Substitutions in a minibinder against a Leifsonia Lrp-family regulator

The target is a DNA-binding transcriptional regulator of the Lrp family from Leifsonia, or possibly one domain of it.

Target sequence: MSHSIDSTDRSLLTLLVRDAGMSAAVLASRIGETPANCLKRIADLTAAGHIAGYRAVRGFPDPDERPSVVVFLIERDRTMSGKDVLRSVQFIPEVLSCDVGDGEFDILLRIQVTSPERVDELESLFSKQVGVESVRVVRPLSTMSVT

Starting binder: SYMHIFKVEGFRAELIKAGDLVIFTVFDAETNEALATLYRGKSSGLKKFKPSKDWKEALVKVFKAFGVKAPEPDSPEFTKESILKMLEELVKKQ

Structure prediction before any mutation:
């Protein structure tokens, strides 16, 4: 019972992923539950591991201060685990995501940075890790939108 | 090496070109969760990120929005081979 989720739970999870600060009254109104039942569902989802936690996402309302996203493609010696790279990622607050590949790339990092100097520092840091054979930095060239 | 970012309602995508390597990732725009990655270099592949079923919809929506004809997500024509062909078409437009 506590490990299975129903359609109401899925709706609640969708709303919380979009806005974790939404009040129980608003959540309940949106999903057709009482606020008390909504809070109980959240508690049960959390206890069952369907909600692993919350984090703040920092915004940048001034576009001149807005960081860019840079991708690091890291290739490593296949005879080594690469755990030193993954361990060092824990200490880099700019890292947005880390994808571990098993094909044409080994590690793909998405990094939110505000300066070219910081990019150079991170490239140097990863290049010095034991077992790292190459680091390629991929910078945004264009953003295209269809409304 | 460089990347192109594509934004549509509900989804976004990143097209990375690094030498001969092409990596195309589609994301849920609201959650920023990666839905699928297509890659092509010396070999080709498709990685789907659990447990989303939206990855087909995201690929089709992005391809169509940026001028690449795409089959419907539920079509038998939606295959690994066809989506890699659509990726090549998108790359040519860049």
């Amino acid at each position: 019972m506590s490990h299975s989720i129903d359609s109401t739970d899925r709706s609640l999870l969708t709303l919380l992923v979009r806005d974790a600060g939404m009040s129980a009254a608003v959540l309940a109104s949106r999903i057709g539950e009482t606020p008390a039942n909504c809070l109980k569902r959240i508690a049960d989802l959390t206890a069952a591991g369907h909600i692993a936690g919350y984090r703040a996402v920092r915004g940048f309302p001034d576009p001149d201060e807005r960081p860019s996203v840079v991708v690091f493609l890291i290739e490593r010696d296949r005879t080594m685990s690469g755990k030193d790279v993954l361990r060092s990622v824990q200490f880099i607050p700019e890292v947005l995501s880390c994808d571990v590949g098993d094909g044409e790339f080994d590690i793909l990092l998405r990094i939110q940075v505000t300066s070219p100097e910081r990019v150079d520092e991170l490239e140097s840091l990863f290049s010095k890790q034991v077992g790292v054979e190459s680091v390629r930095v991929v910078r945004p060239l264009s953003t295209m939108s269809v409304t | 090496s460089y990347m192109h970012i594509f934004k549509v309602e509900g989804f976004r995508a990143e097209l990375i070109k690094a030498g001969d390597l092409v990596i195309f990732t589609v994301f849920d725009a609201e959650t920023n969760e990666a839905l699928a990655t297509l890659y092509r270099g010396k070999s080709s592949g498709l990685k789907k990120f659990k447990p989303s079923k939206d990855w087909k919809e995201a690929l089709v929506k992005v391809f169509k929005a940026f001028g690449v004809k795409a089959p419907e997500p539920d079509s038998p024509e939606f295959t690994k081979e066809s989506i890699l062909k659509m990726l090549e078409e998108l790359v040519k437009k860049q």

Every structure and every effect on binding described here comes from computation, not experiment.

1. If Glu14Leu and Ala18Ile are applied to the starting binder, predicted binding goes up. Leu14 gives up a salt bridge with target Arg110 but still lies against it and reaches target Val69. Ile18 replaces a backbone hydrogen bond to target Arg136 with packing against that residue and target Leu73. Added hydrophobic contact from the binder's second strand probably helps, though the two effects cannot be separated. This candidate becomes the current lead.

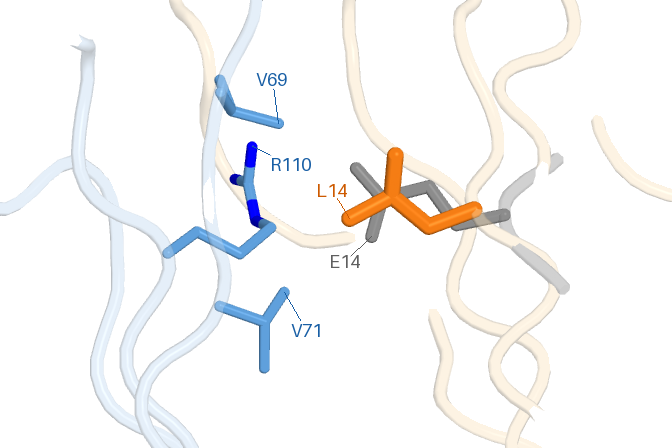
Glu14Leu, with the old side chain gray, the new one orange, and target Val69, Val71 and Arg110 blue. Throughout, dashed lines are the polar contacts of just the one model drawn; only those that persist from model to model count as bonds in the text.

2. Computed for Val8Ala, Leu21Tyr and Lys42Glu: much weaker binding. Position 8 still grazes target Val146, and Tyr21 meets target Glu104 as leucine does. Position 42 loses its backbone hydrogen bond to Glu104, and binder Thr37 and Tyr39 lose hydrogen bonds too. Repulsion between the new glutamate and this acidic target loop may contribute.

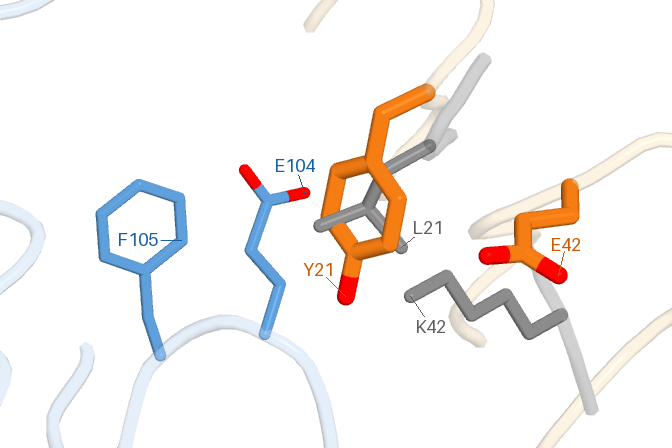
Leu21Tyr and Lys42Glu with target Glu104 and Phe105.

3. Against the current lead, Phe6Asp, Leu21Glu and Gln94Arg give a strongly negative prediction. No reliable complex emerges, so the new contacts are unknown. In the lead, binder Phe6 and Gln94 rest on target Met144, and Leu21 on target Glu104. Charges around a methionine and one acid beside another are both plausible liabilities.

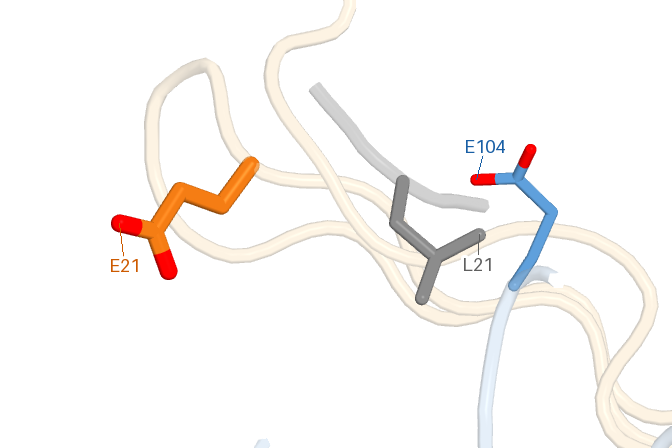
Leu21Glu, laid onto the earlier pose, with target Glu104.

4. If the binder takes Phe27Trp, Ala34Gln and Phe49Tyr, binding is expected to fall sharply. Trp27 stays against target Arg110, Gln34 adds hydrogen bonds to target Ser97 and Arg110, and Tyr49 adds one to target Asp99. Meanwhile binder Lys47 loses its salt bridge with Asp99 and its bond to the backbone of target Val100. The new bonds may not repay these losses, but the contacts hardly explain so large a drop.

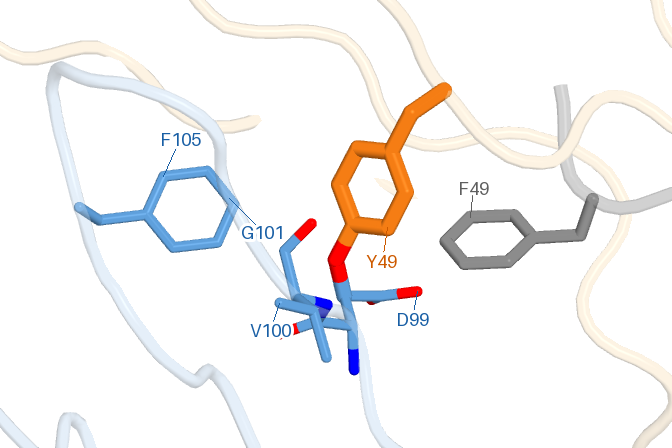
Phe49Tyr, overlaid in the new pose, with target Asp99, Val100, Gly101 and Phe105.

5. Computed for Ile16Val, Phe27Leu and Ala34Ile: tighter binding. Val16 withdraws from target Val138 and only brushes Val71, Leu27 leaves target Arg110 for slight contact with Val69, and the larger Ile34 settles on target Ser97. The binder shifts, bringing its Phe6 onto target Val146, its Leu21 onto target Phe105, and its Arg12 into a hydrogen bond with the backbone of target Pro67. Some packing is lost elsewhere, so the benefit may lie in the overall fit. All three substitutions pass into the new lead.

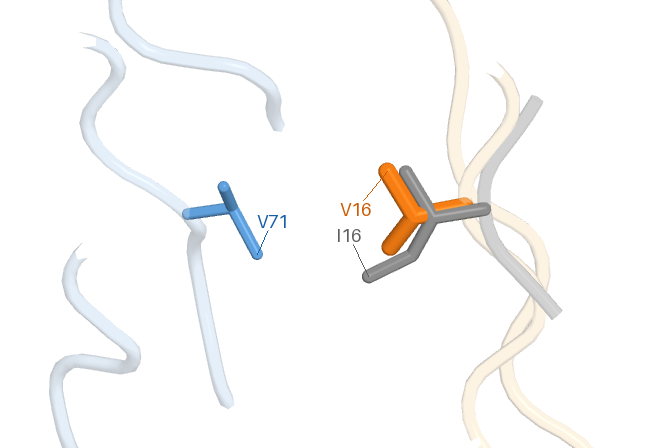
Ile16Val, overlaid in the new pose, with target Val71.

6. Compared with this lead, Ser1Asn, Ala29Arg and Ala65Met are computed to be strongly unfavorable. Position 1 loses only marginal contacts, Arg29 gains a salt bridge with target Asp64 and a backbone hydrogen bond to target Arg66, and Met65 packs against target Val146. However, binder Glu30 loses its backbone bond to target Phe60 and its salt bridge with Arg66. Disturbing this binder loop may outweigh the gains.

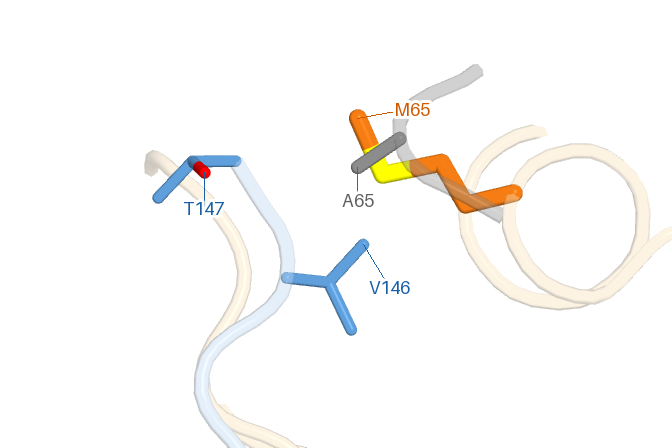
Ala65Met with target Val146 and Thr147.

7. If Asn32Asp and Phe66Gln are introduced, predicted binding drops steeply. Asp32 keeps the contacts with target Leu96 and Gln112, whereas polar Gln66 abandons target Val146 and merely skims Met144. Binder Glu30 again loses both polar links. The missing aromatic packing, the extra charge in an already acidic binder loop, or both could be responsible.

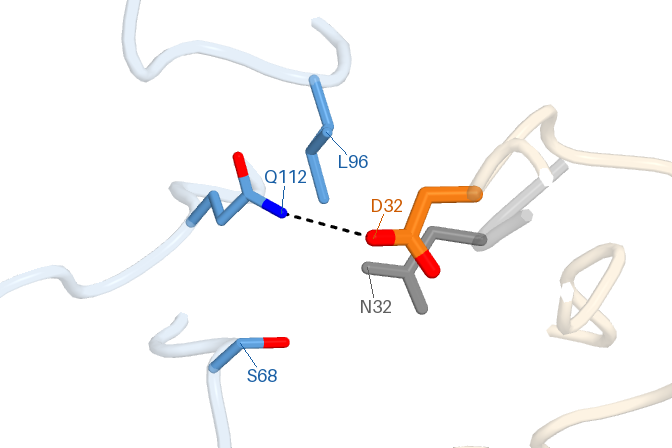
Asn32Asp, overlaid in the new pose, with target Ser68, Leu96 and Gln112.

8. Computed for Tyr2Phe, Arg12Leu and Leu14Met: weaker binding. Phe2 and Met14 keep their respective target partners, Leu141 and Val69, but the Leu12 side chain cannot donate a hydrogen bond to target Pro67. Binder Met3 also slips off target Val70, and binder Tyr39 off target Phe105. Several small losses may add up.

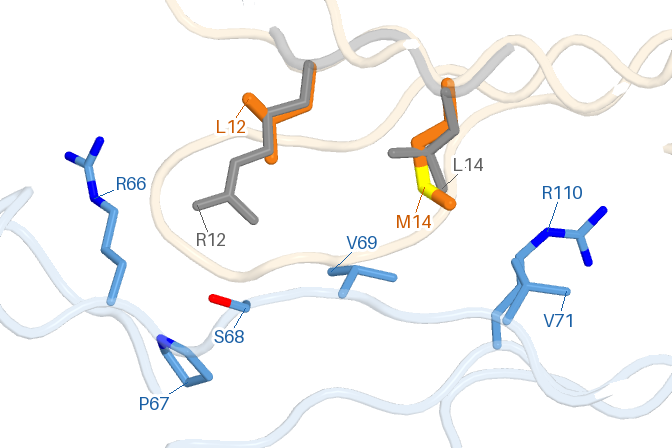
Leu14Met and Arg12Leu with target Arg66, Pro67, Val69 and Arg110.

9. Against the current lead, the prediction for Ile5Val and Phe66Leu is roughly flat. Val5 preserves packing against target Pro140 and Thr143 and backbone bonds with Ser142 and Met144, while Leu66 still covers target Val146. Smaller hydrophobic residues appear sufficient at both sites. The hydrogen bond from binder Arg12 disappears here too, suggesting that it is dispensable. The lead is unchanged.

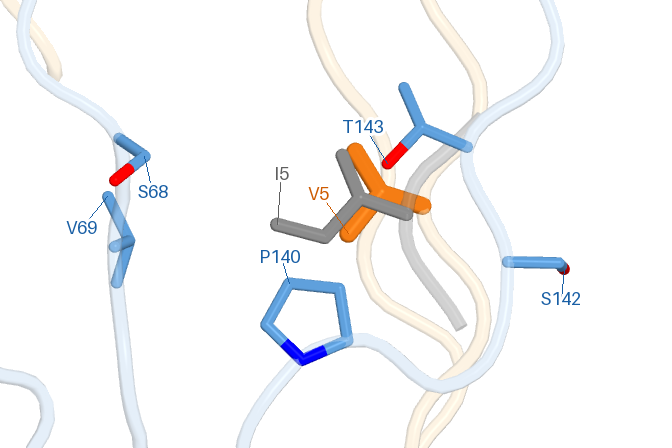
Ile5Val with target Pro140, Ser142 and Thr143.

10. If Val8His and Thr25Ser are applied, modelled binding falls greatly, and the binder cannot be placed with confidence. In the lead, Val8 lies at the edge of target Val146, while Thr25 both hydrogen-bonds to and packs against target Arg110. Serine keeps the hydroxyl but lacks the methyl group. Both substitutions also remove β-branching, which may help hold the binder's strands in shape.

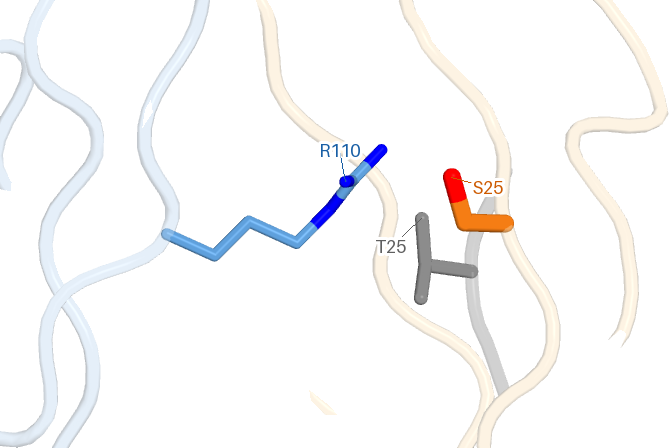
Thr25Ser, laid onto the earlier pose, with target Arg110.

11. Computed for Met3Glu, Ile23Ala and Ala29Pro: far weaker binding, with no dependable bound structure. The lead's Met3 nestles among target Val70, Val71, Val138, Arg139 and Pro140, a largely nonpolar site that probably suits a carboxylate poorly. Alanine shortens the side chain that meets target Phe105, and proline constrains the binder loop near target Arg66. Any of these could contribute.

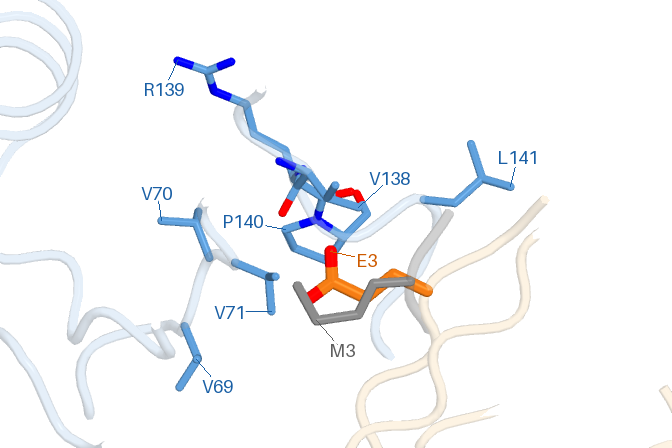
Met3Glu, laid onto the earlier pose, with target Val70, Val71, Val138, Arg139 and Pro140.

12. Relative to the current lead, Leu27Ile and Thr37Gln are predicted to be strongly detrimental. Both positions start with only slight contacts. Ile27 now engages target Arg110, and Gln37 hydrogen-bonds to target Asp99 and lies against Phe105. Yet the binder moves, losing the contacts its Phe6, Arg12 and Leu21 gain in candidate 5. Local gains seem to come at the expense of the wider fit.

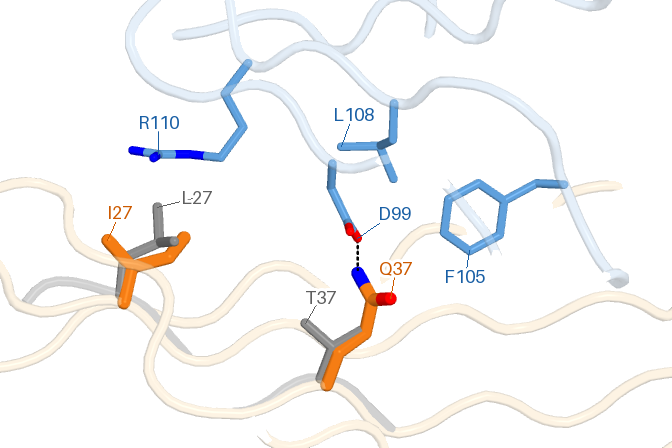
Thr37Gln and Leu27Ile, overlaid in the new pose, with target Asp99, Phe105, Leu108 and Arg110.

13. If the binder receives His4Lys, Lys7Glu and Lys50Ile, predicted binding stays about level. Lys4 loses the packing against target Leu141 and the hydrogen bond to Ser142. Glu7 leaves target Thr143 but retains backbone bonds with Met144 and Val146, which may matter more. Ile50 removes both a salt bridge with target Asp99 and a like charge near target Arg110, changes that may cancel. The lead is retained.

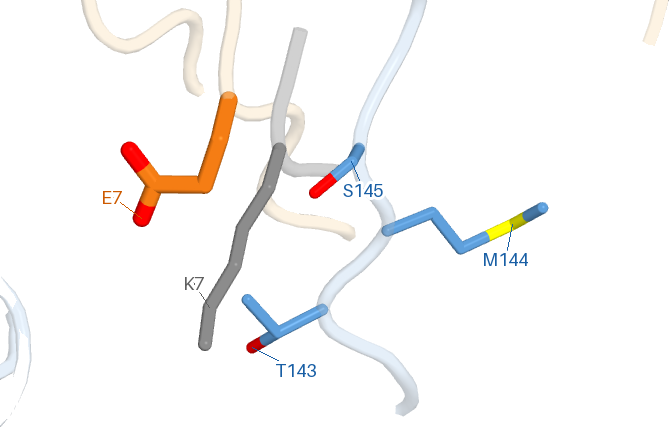
Lys7Glu with target Thr143, Met144 and Ser145.

14. Computed for Ile18Val, Leu27Gln and Thr37Val: much weaker binding, with the binder's placement uncertain. Val18 shortens the side chain that reaches target Leu73, Gln27 adds polarity near target Val69, and Val37 removes a hydroxyl near target Arg110. The last two contacts are slight in the lead, and the cause remains unresolved.

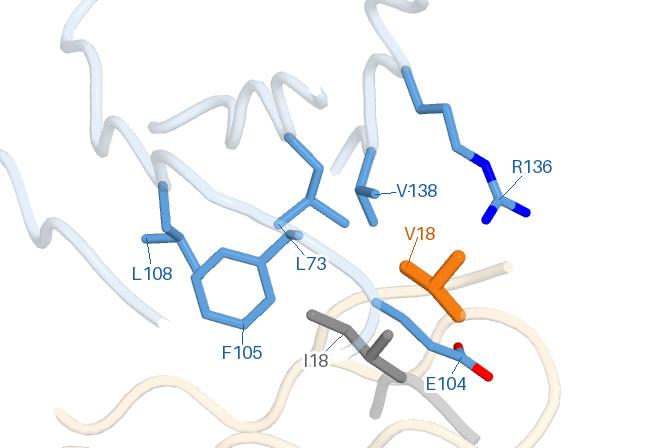
Ile18Val with target Leu73, Phe105, Arg136 and Val138.

15. Against the current lead, Ile5Leu and Thr37Ile give a strongly negative computed outcome and no trustworthy complex. Leucine lacks the β-branch shared by isoleucine and the tolerated valine, and may fit poorly against target Pro140 and Thr143. However, every candidate that replaces binder Thr37 fares badly, so position 5 cannot be singled out.

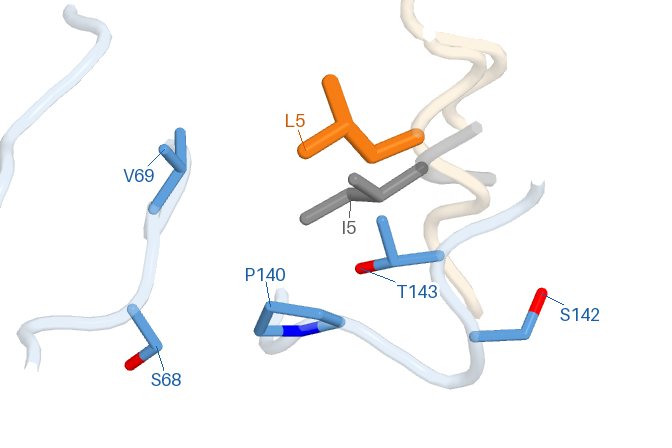
Ile5Leu, laid onto the earlier pose, with target Pro140, Ser142 and Thr143.

The best design by prediction is candidate 5, which carries Glu14Leu, Ile16Val, Ala18Ile, Phe27Leu and Ala34Ile and has a confidently modelled interface.

Final binder: SYMHIFKVEGFRALLVKIGDLVIFTVLDAETNEILATLYRGKSSGLKKFKPSKDWKEALVKVFKAFGVKAPEPDSPEFTKESILKMLEELVKKQ

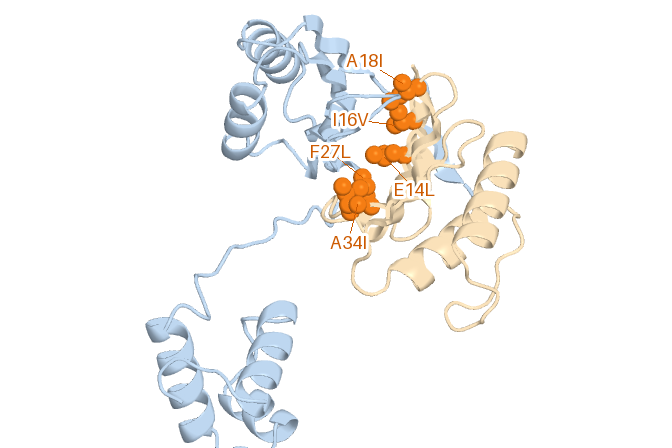
The final complex, with the target pale blue, the binder pale orange, and side chains that differ from the start as orange spheres.

The predictions favor a binder whose first strand pairs, through the backbones of residues 3, 5 and 7, with the target stretch from Leu141 to Val146. Nonpolar side chains surround this pairing: methionine at binder position 3, isoleucine or valine at 5, phenylalanine at 6, and phenylalanine or leucine at 66. Across the sheet, binder Leu14, Ile18 and Ile34 meet target Val69, Leu73 and Ser97 respectively, alongside the reduced bulk of Val16 and Leu27, while binder Leu21 and Ile23 cover target Phe105. The favored polar contacts join binder Thr25 to target Arg110, and binder Glu30 to target Phe60 and Arg66.

The predictions disfavor candidates that put acids at binder positions 3, 6, 21 or 42, replace Thr37, or add hydrogen bonds while dislodging existing contacts. Because every candidate combines substitutions, each preference at a single position remains an inference.